# Swapping side chains in a nanobody against a fatty acid-binding protein

The target is fatty acid-binding protein, heart-like isoform X1, from Galleriinae.

Target sequence: MEEFLGKKYMMTYEENLAEYLSFLGINKSSQSFFIRVEMVFSLHRASNGSYFFKASSQFGDYELSFKPGEEFDDFDFDFRKGRCVITIDGHTMTMIQRSGNGKISKSVMEYYPDKLIVTTTALGFKKIVKRQYTVVQ

Starting nanobody, numbered sequentially along the chain: QVQLVESGGGLVQPGGSLRLSCAASGFTFSSFSMNWYRQVPGQGLEWVTSISTTGFILYADSVKGRFTVSRDNPKSTVSLQMNSLKPEDTGVYYCMALKLGKKIEYHWGQGTQVTVSS

Computed backbone of the complex, before any changes:
């Protein structure tokens, strides 16, 4: 993961994302907000050895800290509290999320020098969600 | 103590105008993005508009061109000018203050009713 630290990523492609957000119970107006906000994120390592994501937008910066293999609290797109765990294997992160409404999702994040590919599946959801992020700056 | 108070709601005919105001106290207003949401009967909360700390603005497609958001940091207020109102705009309007960072801080107002009806 070390070679990907500090790289800035912006989503440039998505497939089935709107249907997935609806499956999670997120209304269309809130979905529209997140699609139109220009979010750039990067991965960092803290001095204590944990990781954090930094997500930057026109509305400010958000940080999400985690230690691989340890559960932590996170928020859904509509600020509902959830539980997450992230594991790392080579250039791949796997995130398991349980939302406050009981939905369970798995996201596989594959890091490349010029892009990041995220594939998401969820229990009870029939489609595969794909997001591709391009390295910016 | 943190407080957000909406005002300016009421009953208006279709095509009319209203101006909502949200007065903030108990926090550093200039450090928060300000947001308007509405609750339509039988539906969840719907995002309407957001204005960042630097004045960047987004509108929901359903209100773009009809609504104008503004903020006045010295007075700790955010306002929503609503023109060309439609029955579909009926709902309870809430302002919400959001500060991002290492942890999310947010505060909700109590809401003001807007009714667009003939």

None of these binders has been made or tested, so all structures and binding effects are computed predictions.

## S33T

Binder Ser33, in CDR1, only grazes Phe59 in a target loop. With threonine in its place, the candidate is predicted to bind better and becomes the template, the design on which further swaps are made.

Thr33 rests against Phe59, while binder Leu100 loses contact with target Gly60. The added methyl group probably gives the aromatic ring more nonpolar surface to lean on.

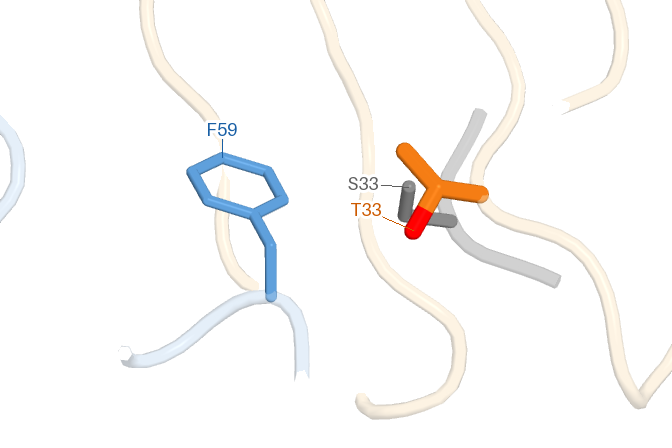
S33T beside target Phe59, with the old side chain in gray, the new one in orange and the target in blue. Only one of the repeated predictions is pictured each time, with dashes for its possible hydrogen bonds; a bond that most other predictions lack is treated as absent in the text.

## S50Y

Ser50, in the binder's CDR2, also lies against target Phe59. Swapping it for tyrosine makes predicted binding far worse, and the template keeps serine.

The candidate cannot be placed reliably on the target, so its contacts are unknown. One plausible explanation is that this position has no room for a large ring.

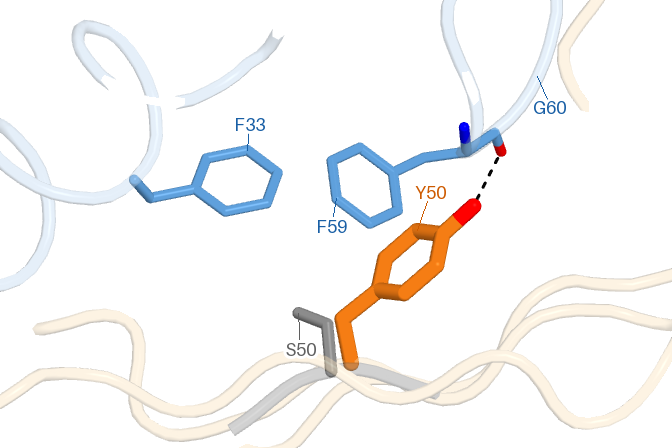
S50Y with target Phe33, Phe59 and Gly60.

## L58M and Y106I

Binder Leu58, in CDR2, touches target Phe33 and Phe59, while Tyr106, in CDR3, meets target Phe75. Together the swaps are predicted to improve binding, and both enter the template.

Met58 keeps its aromatic neighbors and adds target Arg36. Ile106 reaches target Phe79 as well as Phe75, and binder Leu100 picks up Phe59. Flexible methionine and nonpolar isoleucine may fit these surfaces more closely, though neither can be credited alone.

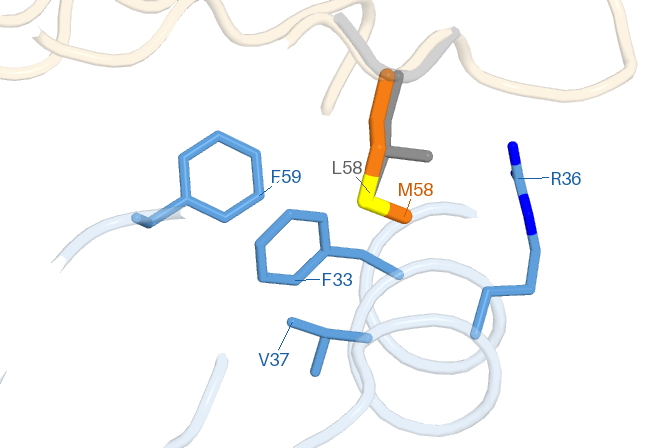
L58M among target Phe33, Arg36, Val37 and Phe59.

## Y59L

Binder Tyr59, in CDR2, forms a hydrogen bond to target Arg36 through its backbone. The leucine candidate is predicted to bind about as well as the template, which stays unchanged.

Leu59 makes the same bond. That likely explains the tolerance, since a main-chain interaction does not need the tyrosine ring.

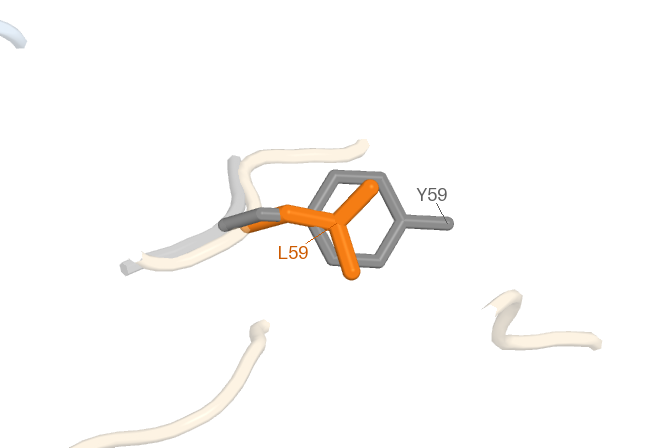
Y59L, with no target residue near enough to be drawn.

## Y59Q and M96W

This candidate changes Tyr59, with its backbone bond to target Arg36, along with CDR3 Met96, which lies against target Phe79. It is predicted to bind far worse, and neither swap is kept.

Gln59 preserves the bond and Trp96 still meets Phe79, but binder Leu100 loses target Phe59. Crowding by tryptophan is a reasonable suspect, given that position 59 tolerates leucine, although glutamine could carry its own cost.

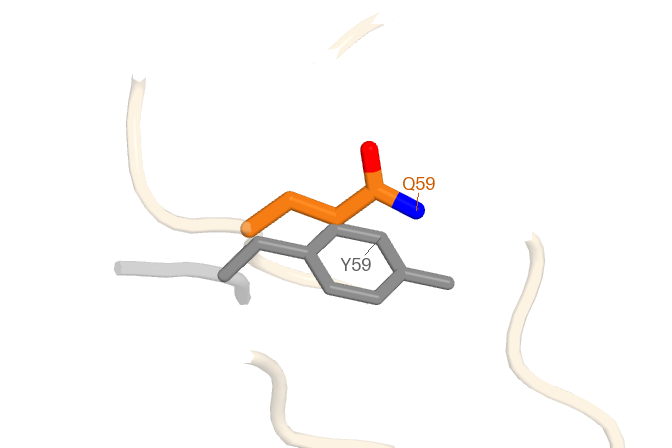
Y59Q, with no target residue within drawing range.

## K102N and I104Y

In CDR3, Lys102 sits against target Glu63, and Ile104 against target Tyr62 and Phe75. Far worse binding is predicted for the pair of swaps, so the template stands.

Asn102 still touches Glu63, and Tyr104 adds target Phe79, so the contacts alone do not explain the decline. Removing a positive charge near glutamate may hurt, as may pushing a bulky, hydroxyl-bearing ring into an aromatic cluster.

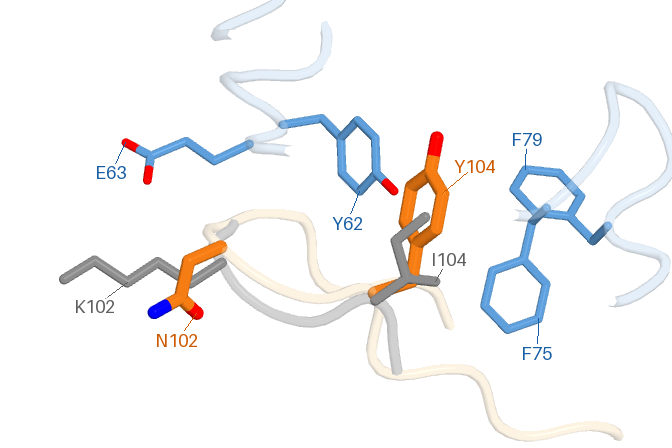
I104Y and K102N with target Tyr62, Glu63, Phe75 and Phe79.

## F56Y and I104L

Phe56, in CDR2, lies along target Gln58 and Phe59, while binder Ile104 contacts target Tyr62 and Phe75. This candidate is predicted to bind better and takes over as the template.

Tyr56 keeps the same partners, and Leu104 extends its contacts to target Phe79. Leucine branches farther from the backbone than isoleucine, which may suit the cluster without adding bulk. Tyrosine retains the ring at 56 and adds a polar tip. Either swap could be responsible.

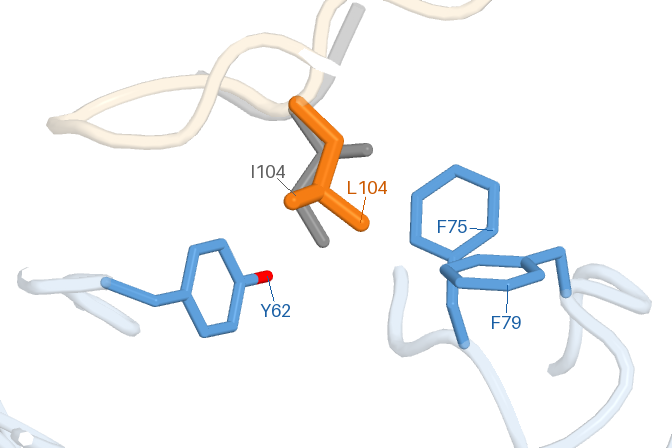
I104L beside target Tyr62, Phe75 and Phe79.

## G101H

Gly101, in CDR3, pairs backbone to backbone with Asp61 and Glu63 on a target strand. Histidine here leaves the candidate with far worse predicted binding, and glycine stays.

The hydrogen bonds disappear, and His101 merely brushes target Asp61, Tyr62 and Glu63. Binder Leu100 also loses target Gly60. Having no side chain, glycine probably allows the close approach or backbone angles that this pairing needs.

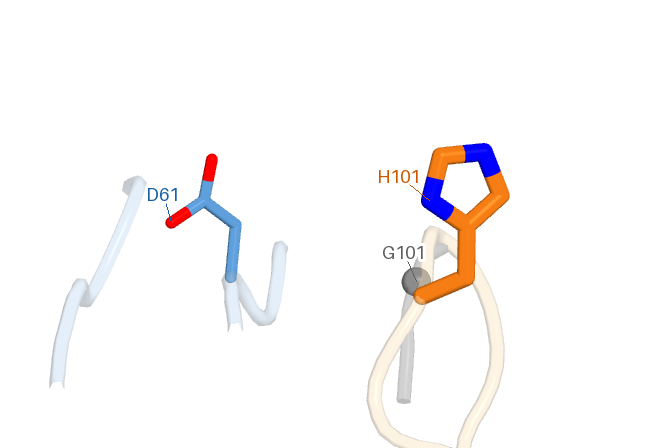
G101H next to target Asp61.

## L104W

Binder Leu104 nestles among target Tyr62, Phe75 and Phe79. With tryptophan there, the nanobody is predicted to bind far worse, and the swap is dropped.

Trp104 touches the same residues, but binder Leu100 trades target Phe59 and Gly60 for Tyr62. This suggests that the large indole displaces the surrounding loop. A residue can keep all its partners and still disturb its neighbors.

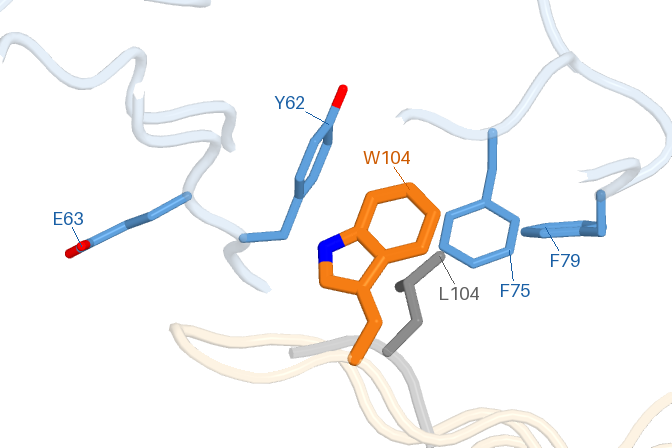
L104W with target Tyr62, Glu63, Phe75 and Phe79.

## T33I and I106F

In the current template, Thr33 touches target Phe59 and Ile106 touches target Phe79. The prediction for the double swap is better binding, so both are carried forward.

Ile33 remains on Phe59, and Phe106 spans target Phe75 and Phe79. A fully nonpolar side chain at 33 and an aromatic ring at 106 both plausibly suit these phenylalanines, but their separate contributions are unknown.

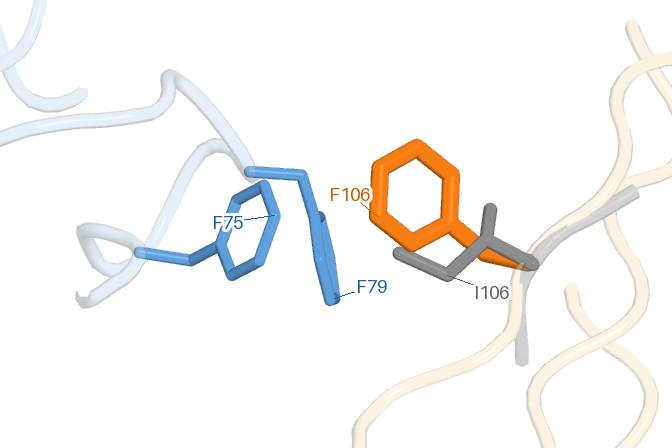
I106F beside target Phe75 and Phe79.

## L98V and G101D

Both swaps fall in CDR3, where Leu98 leans on target Phe79 and Gly101 bonds to the backbone of target Asp61 and Glu63. The candidate is predicted to bind worse and is set aside.

Val98 still reaches Phe79, and binder Lys102 gains contact with Glu63, but Asp101 keeps only the bond to Glu63. The missing bond and a negative charge beside acidic residues are likely costs, though the shorter valine may also contribute.

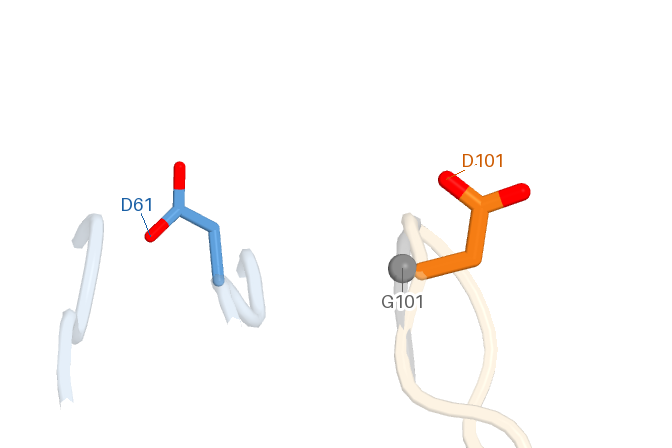
G101D next to target Asp61.

## I51Y and L104F

Ile51, in CDR2, makes only glancing contact with target Phe59, whereas binder Leu104 engages target Tyr62, Phe75 and Phe79. Predicted binding is worse after these swaps, and the template is retained.

Tyr51 has no lasting contact with the target, and Phe104 loses Phe79. New contacts from binder Glu46 to target Asn27 and binder Lys102 to target Glu63 do not compensate. A ring again seems a poor fit at 104, although tyrosine could also be unsettling CDR2.

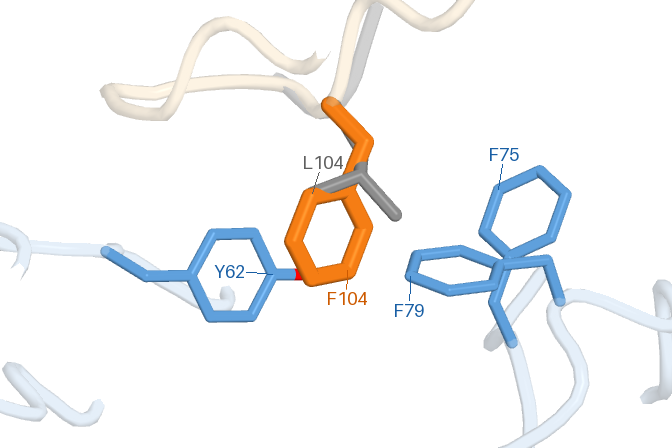
L104F among target Tyr62, Phe75 and Phe79.

## L98M

Binder Leu98 rests on target Phe79. Methionine leaves predicted binding essentially unchanged, and the template keeps leucine.

Met98 meets the same ring. These similarly sized, nonpolar side chains appear to do much the same job.

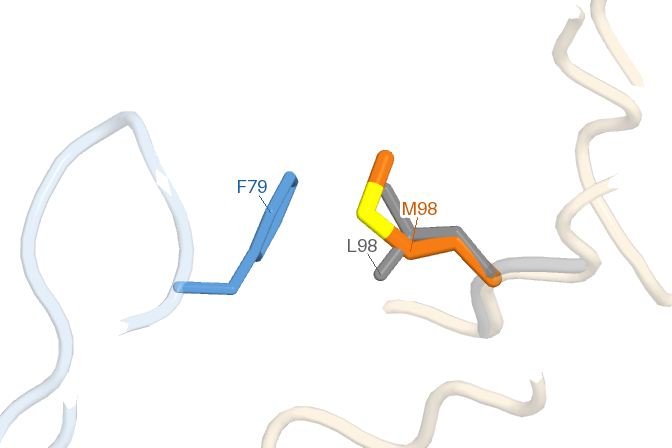
L98M beside target Phe79.

## Y56K and Y59L

In CDR2, Tyr56 covers target Gln58 and Phe59, and the Tyr59 backbone bonds to target Arg36. The resulting candidate is predicted to bind worse, so both tyrosines remain.

Leu59 holds the bond, but Lys56 touches only Gln58, and binder Leu100 also loses Phe59. Because Y59L alone makes little difference in an earlier template, losing the ring at 56 is the likelier cause.

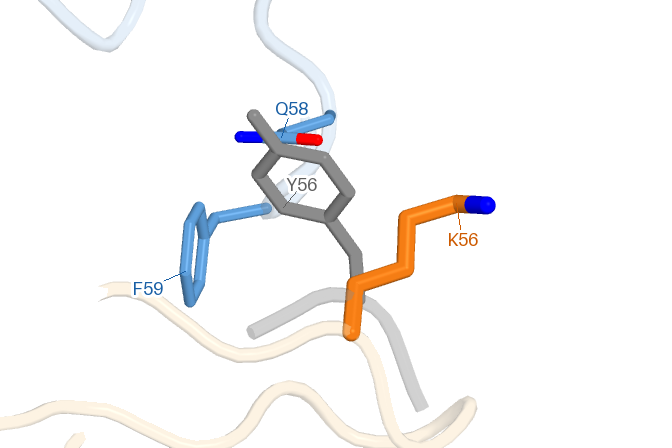
Y56K with target Gln58 and Phe59.

## T54L and Y56E

Thr54, in CDR2, has no consistent target partner, while nearby Tyr56 lies on target Gln58 and Phe59. These swaps yield a candidate predicted to bind far worse, and neither is adopted.

Leu54 finds no partner either. Glu56 only skims Gln58 and Phe59, and binder Leu100 parts from Phe59. A charged side chain probably replaces the ring's broad surface poorly, though an indirect effect of T54L cannot be excluded.

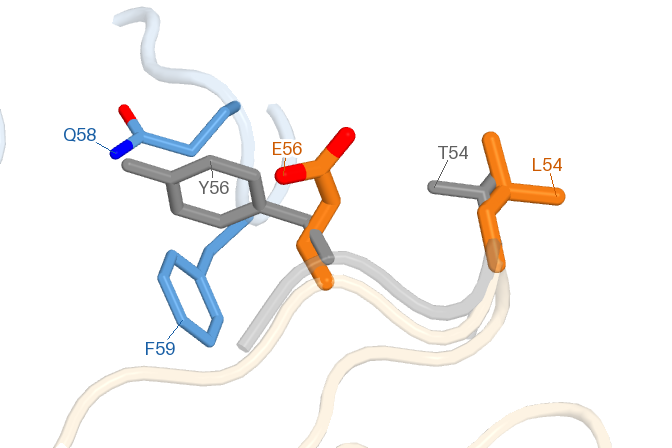
Y56E and T54L with target Gln58 and Phe59.

## M96R and F106I

Binder Met96 contacts target Phe79, and binder Phe106 lies across target Phe75 and Phe79. Worse binding is predicted when both are swapped, leaving the template as it is.

Arg96 and Ile106 both touch Phe79, but position 106 loses Phe75. Binder Leu100 and Lys102 gain contacts with target Asp61 and Glu63, respectively. The decline could reflect reduced aromatic packing, a charge placed against a nonpolar patch, or both.

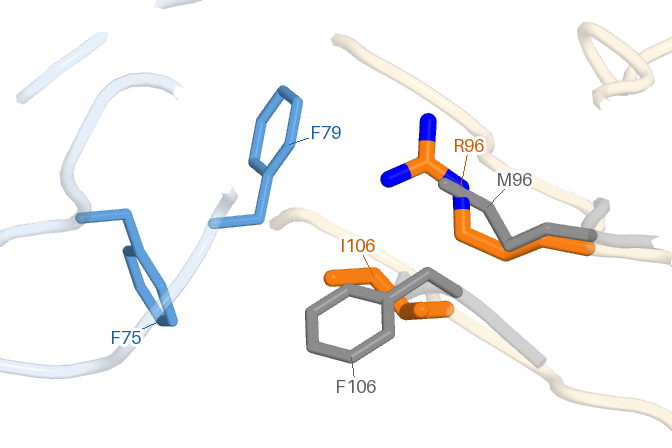
F106I and M96R beside target Phe75 and Phe79.

## What this target wants from a binder

The best design is the template formed by T33I and I106F. Relative to the starting nanobody it carries S33I, F56Y, L58M, I104L and Y106F, and it is predicted to bind far better, with a confidently modelled interface.

Its sequence: QVQLVESGGGLVQPGGSLRLSCAASGFTFSSFIMNWYRQVPGQGLEWVTSISTTGYIMYADSVKGRFTVSRDNPKSTVSLQMNSLKPEDTGVYYCMALKLGKKLEFHWGQGTQVTVSS

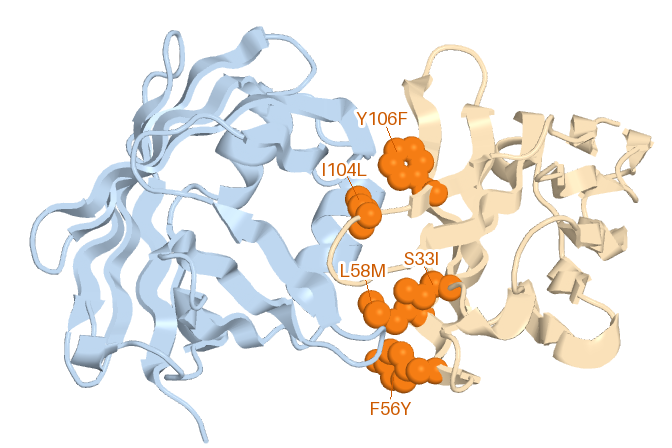
The whole complex, with the target in pale blue, the binder in pale orange and side chains that differ from the start as orange spheres.

The predictions favor well-fitted, largely nonpolar packing on two aromatic areas of the target. Around target Phe59, they favor binder Ile33, a ring at 56 and flexible Met58, with small serine retained at 50. At target Tyr62, Phe75 and Phe79, they favor binder Leu104 and Phe106, supported by Met96 and either leucine or methionine at 98. Several of these preferences rest on paired swaps and are best read as combinations.

Polar contacts appear to position these surfaces. Binder Gly101 pairs with the target strand at Asp61 and Glu63, and the backbones of binder Leu45, Trp47 and Tyr59 bond to target Asn27, Ser29 and Arg36, respectively. Binder Asp61 adds a salt bridge to Arg36.

The predictions disfavor a bulky ring at binder position 50 or 104 and the replacement of Gly101. With less certainty, they also argue against charge at 56 and against tryptophan or arginine at 96. They favor side chains that fill the space beside the target's rings while leaving the backbone hydrogen bonds intact.